The target is a fasciclin domain-containing protein from Betaproteobacteria, possibly just one domain of it.

Target sequence: MIQSNHNIFEGCTLCNLIDTAVSAGVFQVWSQLVAKSKWLQVLSSQQEDFTLFAPTDKAFATLSEDYIANLQANSSMLDRFLGHFIVPRMALISGEDVRQVSVVGDDLLIRTVNDRGMVNSAKITFQNILATNGIIHGIDTIQIFNTQLASTSDGL

Starting binder: QARSYGQSGFSTYKLIMLERRFEAHIEAAEREGTPEFLRIARKYRRPLAWLRRLRRRKEREARARR

Predicted starting complex, target first:
């Protein structure tokens, strides 16, 4: 994919989801995790469209370094963790309420309050970042699903 | 009322700005001109058309409130 500068972050125009997330500058932890997962190749390709509800680096700061290290040490755990935030279609935030389903089956209720999108309990802090194969929405909270994200000794 | 309160969607300004972002991406893709980028431009046109219809609906609703 060829990159050029700008959109709301002025990073690159006509970039795939991976390059767009990198150039946005607020998804460094997300991008590092994706790079070690099965999702790197999938989200780099132009074969299908995806929407990423990517936690920002600020959202990741609420997780321990041990939890992040455990994700990186277990590829199936990492792939599933990331799947919670991936929707297999283009899902624009337009102000209309809509339900989406993640690639791992989570219900994601998208709502708008005072020009700001919400997904379940999370604020969408960066909306509608366009990529050639999808859209990125930055979220401020990681634990927005009914399924507990693995961080304990009880098996995840 | 939700419409008078204005909380059930994006403002007209925010919709216009989102439309302009789609237009810029379409224009950039058409400038590249390869078959892949022309396909990408076509992909962006459907959301843009939908956003324009949504904005027009909100503008009609605002006029009708007068």
């Amino acid at each position: 994919m060829i990159q050029s500068n700008h959109n709301i972050f002025e990073g690159c125009t006509l970039c795939n989801l991976i390059d767009t997330a990198v150039s946005a500058g607020v998804f460094q932890v997300w991008s590092q995790l994706v790079a070690k997962s099965k999702w790197l190749q999938v989200l780099s390709s132009q074969q299908e469209d995806f929407t990423l509800f990517a936690p920002t680096d600020k959202a990741f700061a609420t997780l321990s370094e041990d939890y992040i290290a455990n994700l990186q040490a277990n590829s199936s755990m990492l792939d599933r963790f990331l799947g919670h935030f991936i929707v297999p279609r283009m899902a624009l935030i337009s102000g209309e309420d809509v339900r989406q389903v993640s690639v791992v089956g989570d219900d994601l209720l998208i709502r708008t309050v005072n020009d700001r999108g919400m997904v379940n309990s999370a604020k969408i802090t960066f909306q509608n970042i366009l990529a050639t194969n999808g859209i990125i929405h930055g979220i401020d909270t990681i634990q927005i699903f009914n399924t507990q994200l693995a961080s304990t000794s009880d098996g995840l | 009322q939700a419409r008078s309160y204005g909380q059930s969607g994006f403002s007209t300004y925010k919709l216009i700005m989102l439309e302009r972002r789609f237009e810029a991406h379409i224009e950039a893709a058409e400038r590249e001109g390869t078959p892949e980028f022309l396909r990408i431009a076509r992909k962006y046109r459907r959301p843009l058309a939908w956003l324009r219809r949504l904005r027009r609906r909100k503008e009609r609703e605002a006029r009708a409130r007068r």

Every structure and binding change here was predicted by computer, not measured.

## Trial 1: S11G

In the binder's opening loop, S11 hydrogen-bonded to target D115 through both backbone and side chain. Swapping it for glycine was predicted to be harmless. G11 only grazed D115, but contacts gained elsewhere may have compensated. The starting design remained the reference, the best so far.

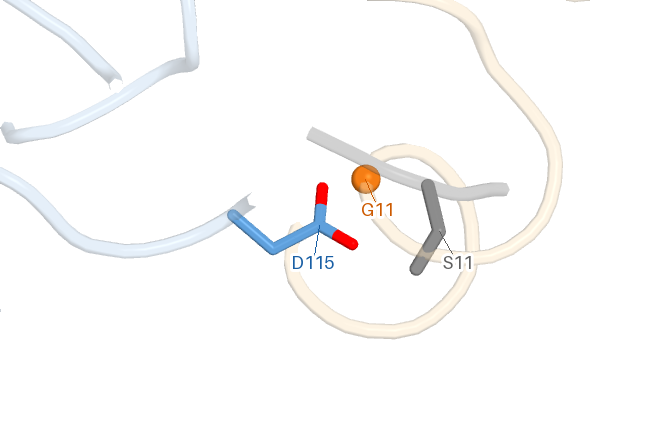
S11G near target D115, with the old side chain gray, the new one orange and target residues blue. Here and below, any dashes link polar atoms that lie close in one sampled model; only those that persist from model to model count as bonds in the text.

## Trial 2: H25I and K43H

Binder H25, in helix 1, rested on target L130. K43, in helix 2, made a salt bridge with target D49, touched M90 and hydrogen-bonded to the T132 backbone. Together the swaps were predicted to be very harmful, and no reliable pose emerged. A mostly neutral histidine would replace lysine's charge poorly, though either swap could be responsible.

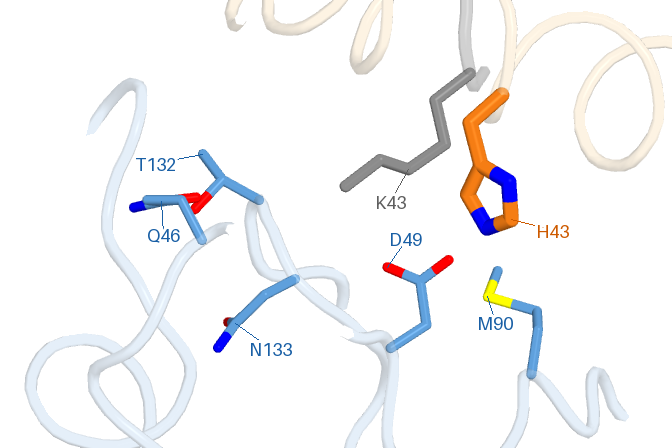
K43H near target D49, M90 and T132.

## Trial 3: F22Y and A28I

In helix 1, binder F22 lay against target L92 and L130, and A28 against target L14. This pair was predicted to be severely harmful. The binder could not be placed with confidence. Perhaps a hydroxyl or extra bulk fitted badly among these leucines.

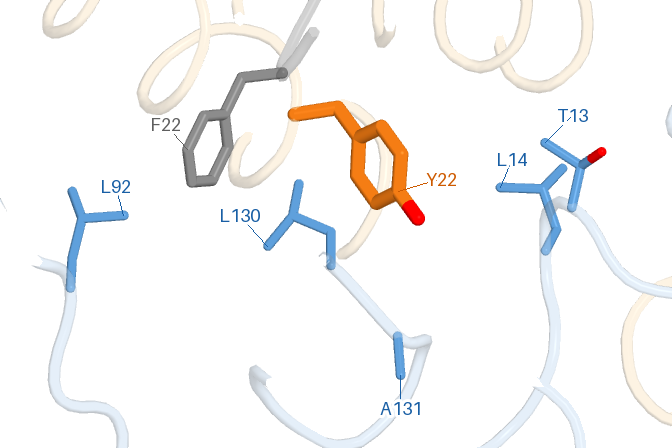
F22Y near target L92 and L130.

## Trial 4: R39H and L51H

In helix 2, binder R39 brushed target Q46, while L51 touched target L92. The prediction was of great harm. H39 had no stable partner, H51 only skimmed target S94, and binder L18 also left L92. Lost hydrophobic cover over L92 seemed a plausible cause, though the swaps were not separated.

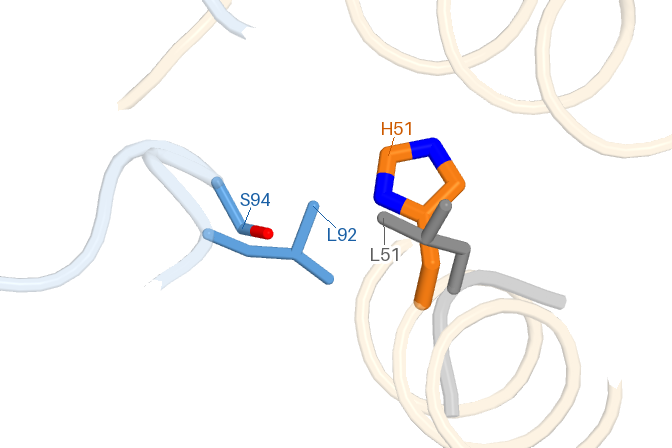
L51H near target L92 and S94.

## Trial 5: F37Q

From helix 2, binder F37 leaned on target L14. Glutamine here was predicted to be highly harmful. Q37 still reached L14, but binder L18 lost target L92. A polar amide probably made a poorer partner for leucine than an aromatic ring.

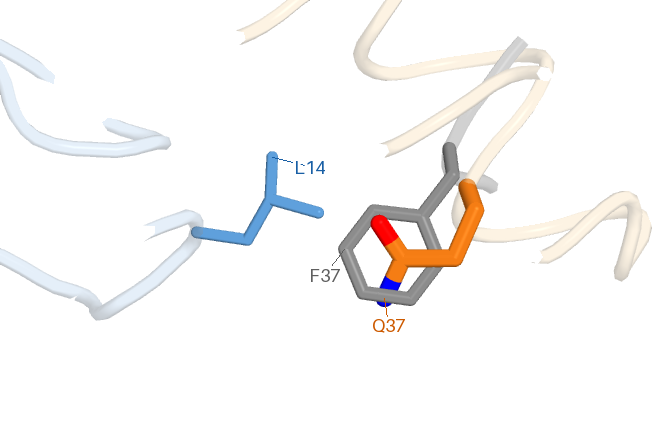
F37Q beside target L14.

## Trial 6: K43L

Binder K43, the partner of target D49, M90 and T132, now changed alone. Leucine was predicted to be very harmful, leaving no trustworthy pose. It can form neither a salt bridge nor a side-chain hydrogen bond, which suggested that this site needed lysine's charged tip.

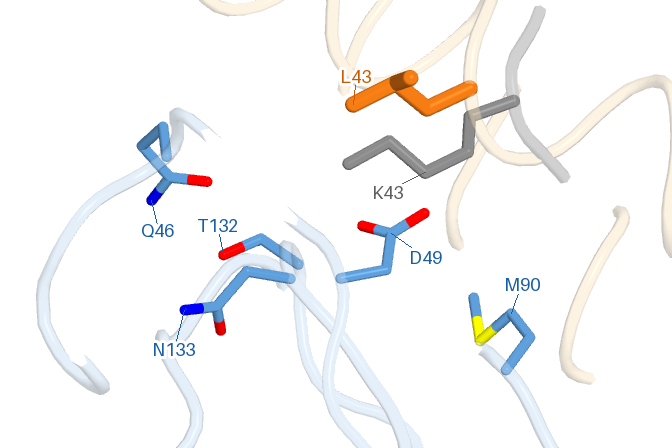
K43L near target D49, M90 and T132.

## Trial 7: F10Y and K14L

The binder's loop residue F10 nestled among target I93, S94, G95, T112 and D115, while K14, in helix 1, hydrogen-bonded to the D115 backbone. The combination was predicted to be harmful. The pose shifted, and Y10 left I93 and hydrogen-bonded to target Q127. Binder L14 still touched D115 but lost the hydrogen bond. Either change might have unsettled the fit.

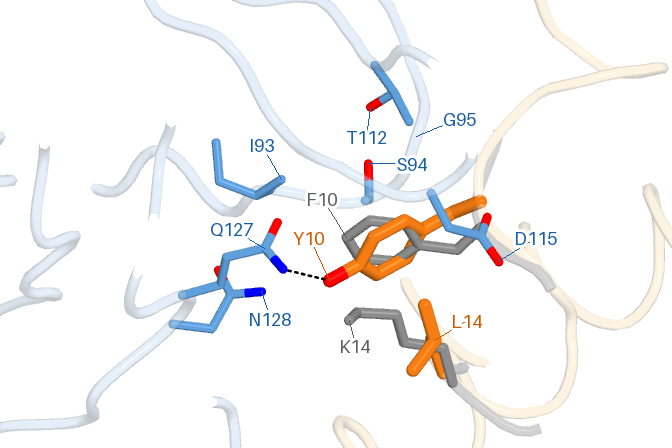
F10Y and K14L near target I93, D115 and Q127.

## Trial 8: L15Y and Y44W

Binder L15, in helix 1, hardly reached target S94, and Y44, in helix 2, hydrogen-bonded to the backbone of target A131. These swaps were predicted to be helpful, and both entered the reference. Y15 hydrogen-bonded to the S94 backbone, while W44 spread over target M90, L130 and I135. Binder K58 also gained a salt bridge with target E96. The added bond, the broader hydrophobic packing or both could explain the gain.

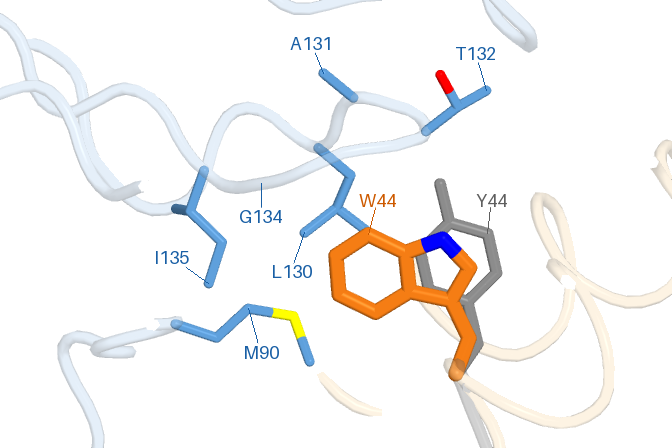
Y44W near target M90, L130, A131 and I135.

## Trial 9: S11N and K43H

Binder S11 still bonded to target D115, and K43 to target D49 and T132. Changing both was predicted to be badly harmful. No dependable pose was found, as with every K43 replacement so far, so losing lysine was the likelier cause, although asparagine was not tested alone.

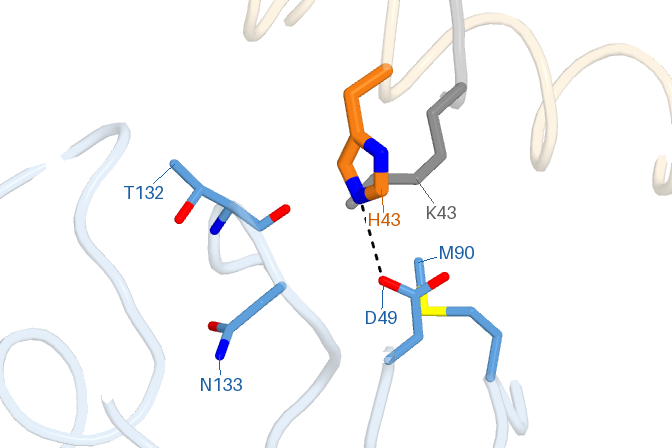
K43H near target D49, M90 and T132.

## Trial 10: A29H

In helix 1, binder A29 made only glancing contact with target L14. Histidine was predicted to be harmless but no improvement, so the reference kept alanine. H29 reached target L14 and T132, while binder A28 lost L14 and binder G9 lost a backbone hydrogen bond to target G95. Gains and losses apparently cancelled.

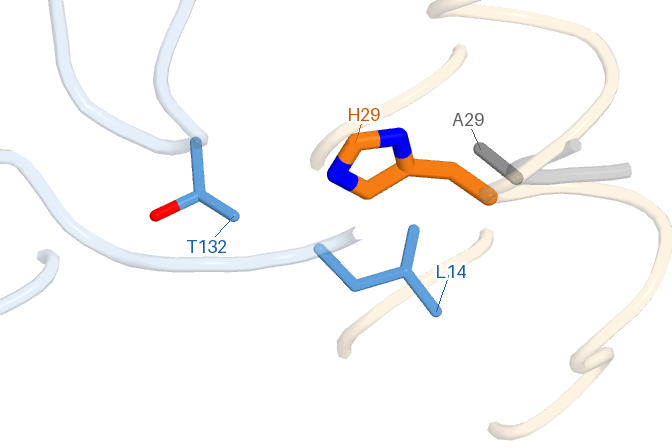
A29H near target L14 and T132.

## Trial 11: R21G

Binder R21, in helix 1, hydrogen-bonded to the backbone of target Q127 and N128. Glycine was predicted to be strongly harmful. G21 scarcely met target L130, and binder G9 and F10 lost contacts with target I93 to G95. Removing the side chain probably cost a polar anchor and may have weakened the helix.

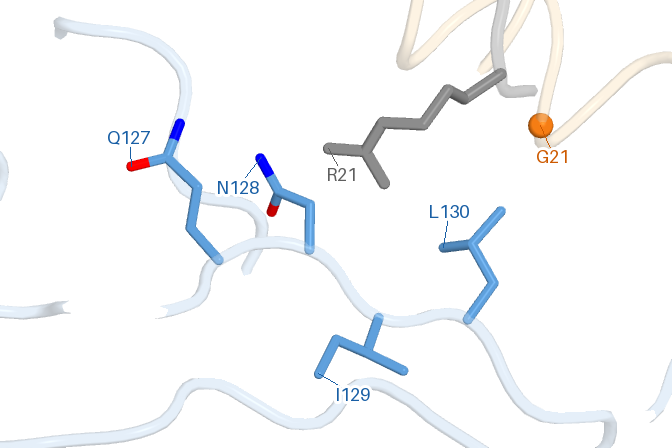
R21G near target Q127, N128 and L130.

## Trial 12: L54F

In helix 2, binder L54 sat against target E96. The swap to phenylalanine was predicted to be very harmful. F54 touched more of the target, covering S94, G95 and E96, but binder G9 and F10 lost contacts along that same loop. The ring may have crowded them out.

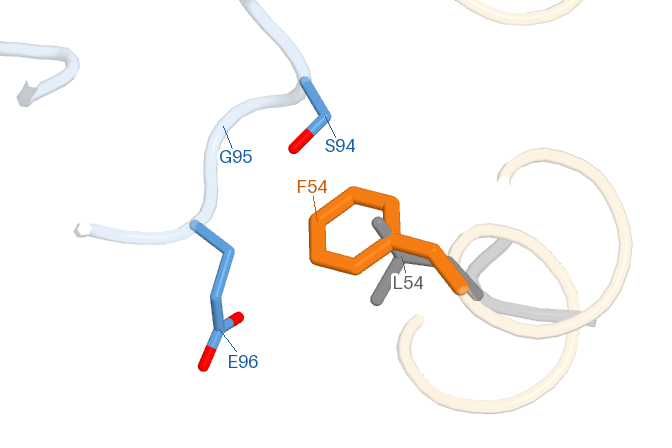
L54F near target S94, G95 and E96.

## Trial 13: K58L

Farther along helix 2, binder K58 formed a salt bridge with target E96. Considerable harm was predicted for leucine. L58 found no lasting partner, and binder G9 lost its bond to target G95. Positive charge near this glutamate appeared to matter.

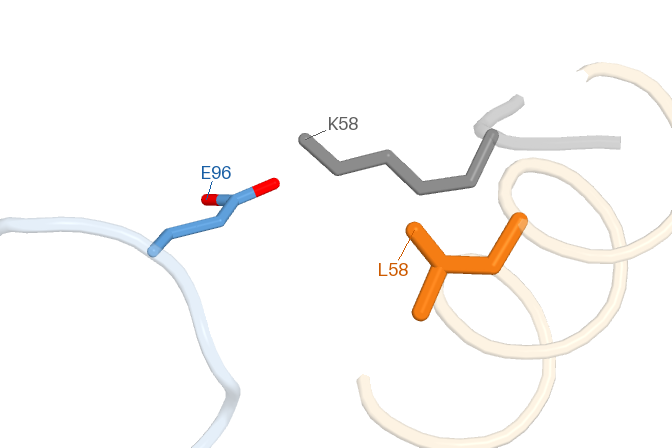
K58L near target E96.

## Trial 14: R21F

Binder R21, bonded to the backbone of target Q127 and N128, was next swapped for phenylalanine. This was predicted to be severely harmful. F21 just grazed target L130, and binder G9 again lost target G95. Bulk without a hydrogen-bonding group seemed insufficient here.

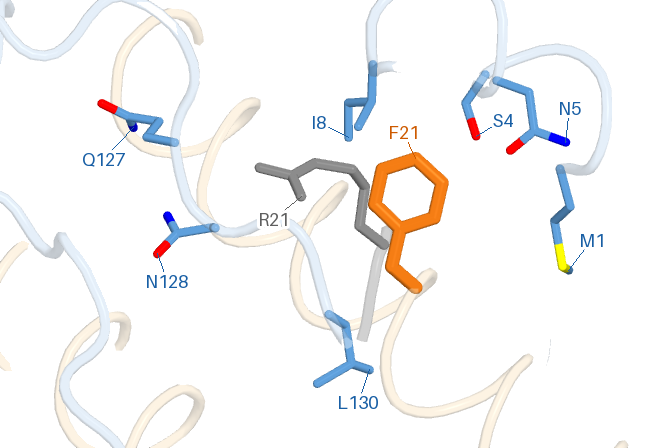
R21F near target Q127, N128 and L130.

## Trial 15: L51A

Binder L51, which rested on target L92, was shortened to alanine. That was predicted to be highly harmful. A51 made no consistent contact, the pose moved, and binder F10 and L54 lost target S94 and E96, respectively. Along with trial 4, this suggested that L92 needed a sizeable hydrophobic partner.

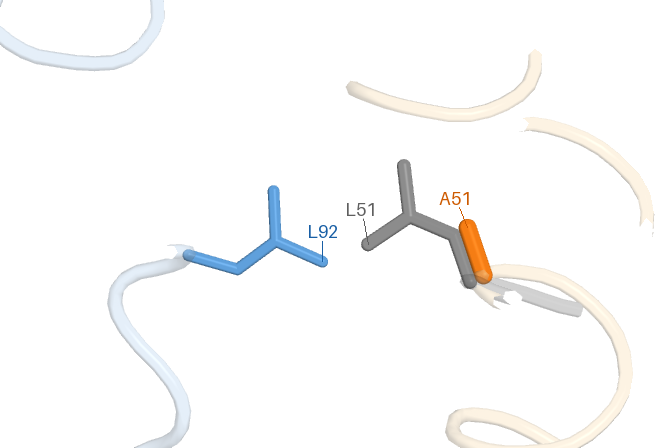
L51A near target L92, with the old binder laid onto the new pose.

## Trial 16: M17E

Binder M17, in helix 1, had no regular contact with the target. Glutamate was predicted to be helpful and joined the reference. E17 had no steady partner either, but the binder's loop bonded differently. G9 traded target G95 for backbone hydrogen bonds with T112 and D115, and binder Q7 paired with the backbone of target N114. The benefit was probably indirect, and the contacts did not show how glutamate caused it.

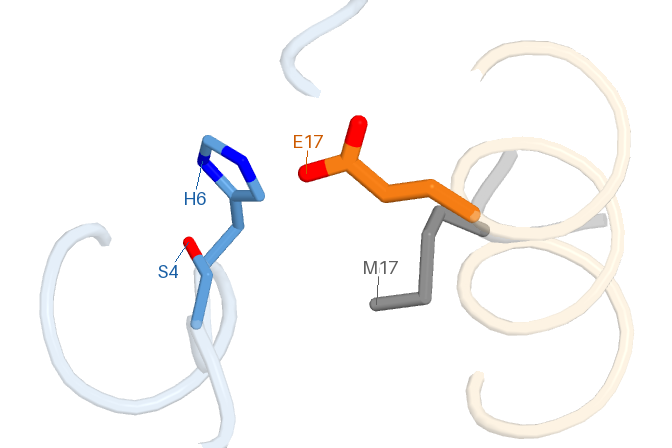
M17E near target S4 and H6.

## Trial 17: E17L and R39S

Binder E17 had no steady target partner, and R39 lightly touched target Q46. Swapping both was predicted to be harmful. Neither new residue held a contact, and the new backbone bonds of binder Q7 and G9 disappeared. This fitted an indirect role for glutamate, though R39S may have contributed.

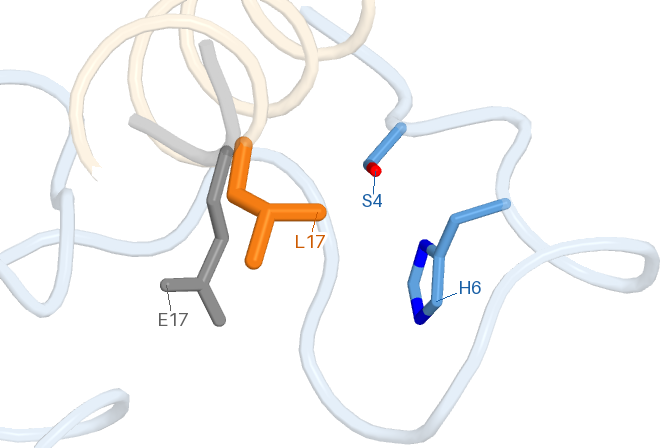
E17L near target S4 and H6.

## Trial 18: R21Y

Binder R21 still hydrogen-bonded to the backbone of target Q127 and N128. Tyrosine was predicted to be helpful and became part of the reference. Y21 lay against target I8 and L130 and hydrogen-bonded to the L130 backbone. Since phenylalanine had fared poorly, albeit before M17E, the hydroxyl probably made the difference by anchoring the ring.

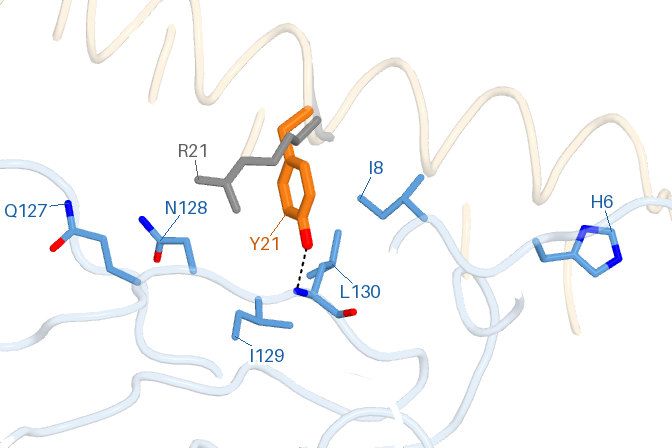
R21Y near target I8, Q127, N128 and L130.

## What the predictions favored

The best design carried L15Y, M17E, R21Y and Y44W. It had a confidently modelled interface and was predicted to bind far better than the start.

Final binder: QARSYGQSGFSTYKYIELERYFEAHIEAAEREGTPEFLRIARKWRRPLAWLRRLRRRKEREARARR

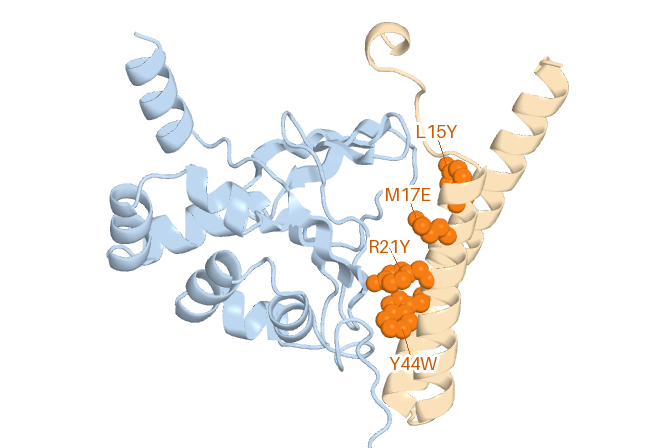
The final complex, with the target pale blue, the binder pale orange and side chains that differ from the start as orange spheres.

The predictions favored hydrophobic cover for the target's leucines: binder F37 and W44 on L14, L51 on L92, and F22 on L92 and L130. They also favored positive charge from binder K43 at target D49, and near target E96, where R57 held the final salt bridge and removing K58 had been harmful.

Binder position 21 did best with a long side chain able to hydrogen-bond to the target's backbone, especially tyrosine. Binder Y15 made a similar bond to target S94, though it was tested only alongside W44. The binder's opening loop lay along target T112 to D115, with F10 tucked against I93 to G95, apparently helped from a distance by binder E17.

The predictions argued against uncharged residues at binder positions 43 and 58, small or polar ones at 51, glutamine at 37, glycine or phenylalanine at 21, and extra bulk at 54.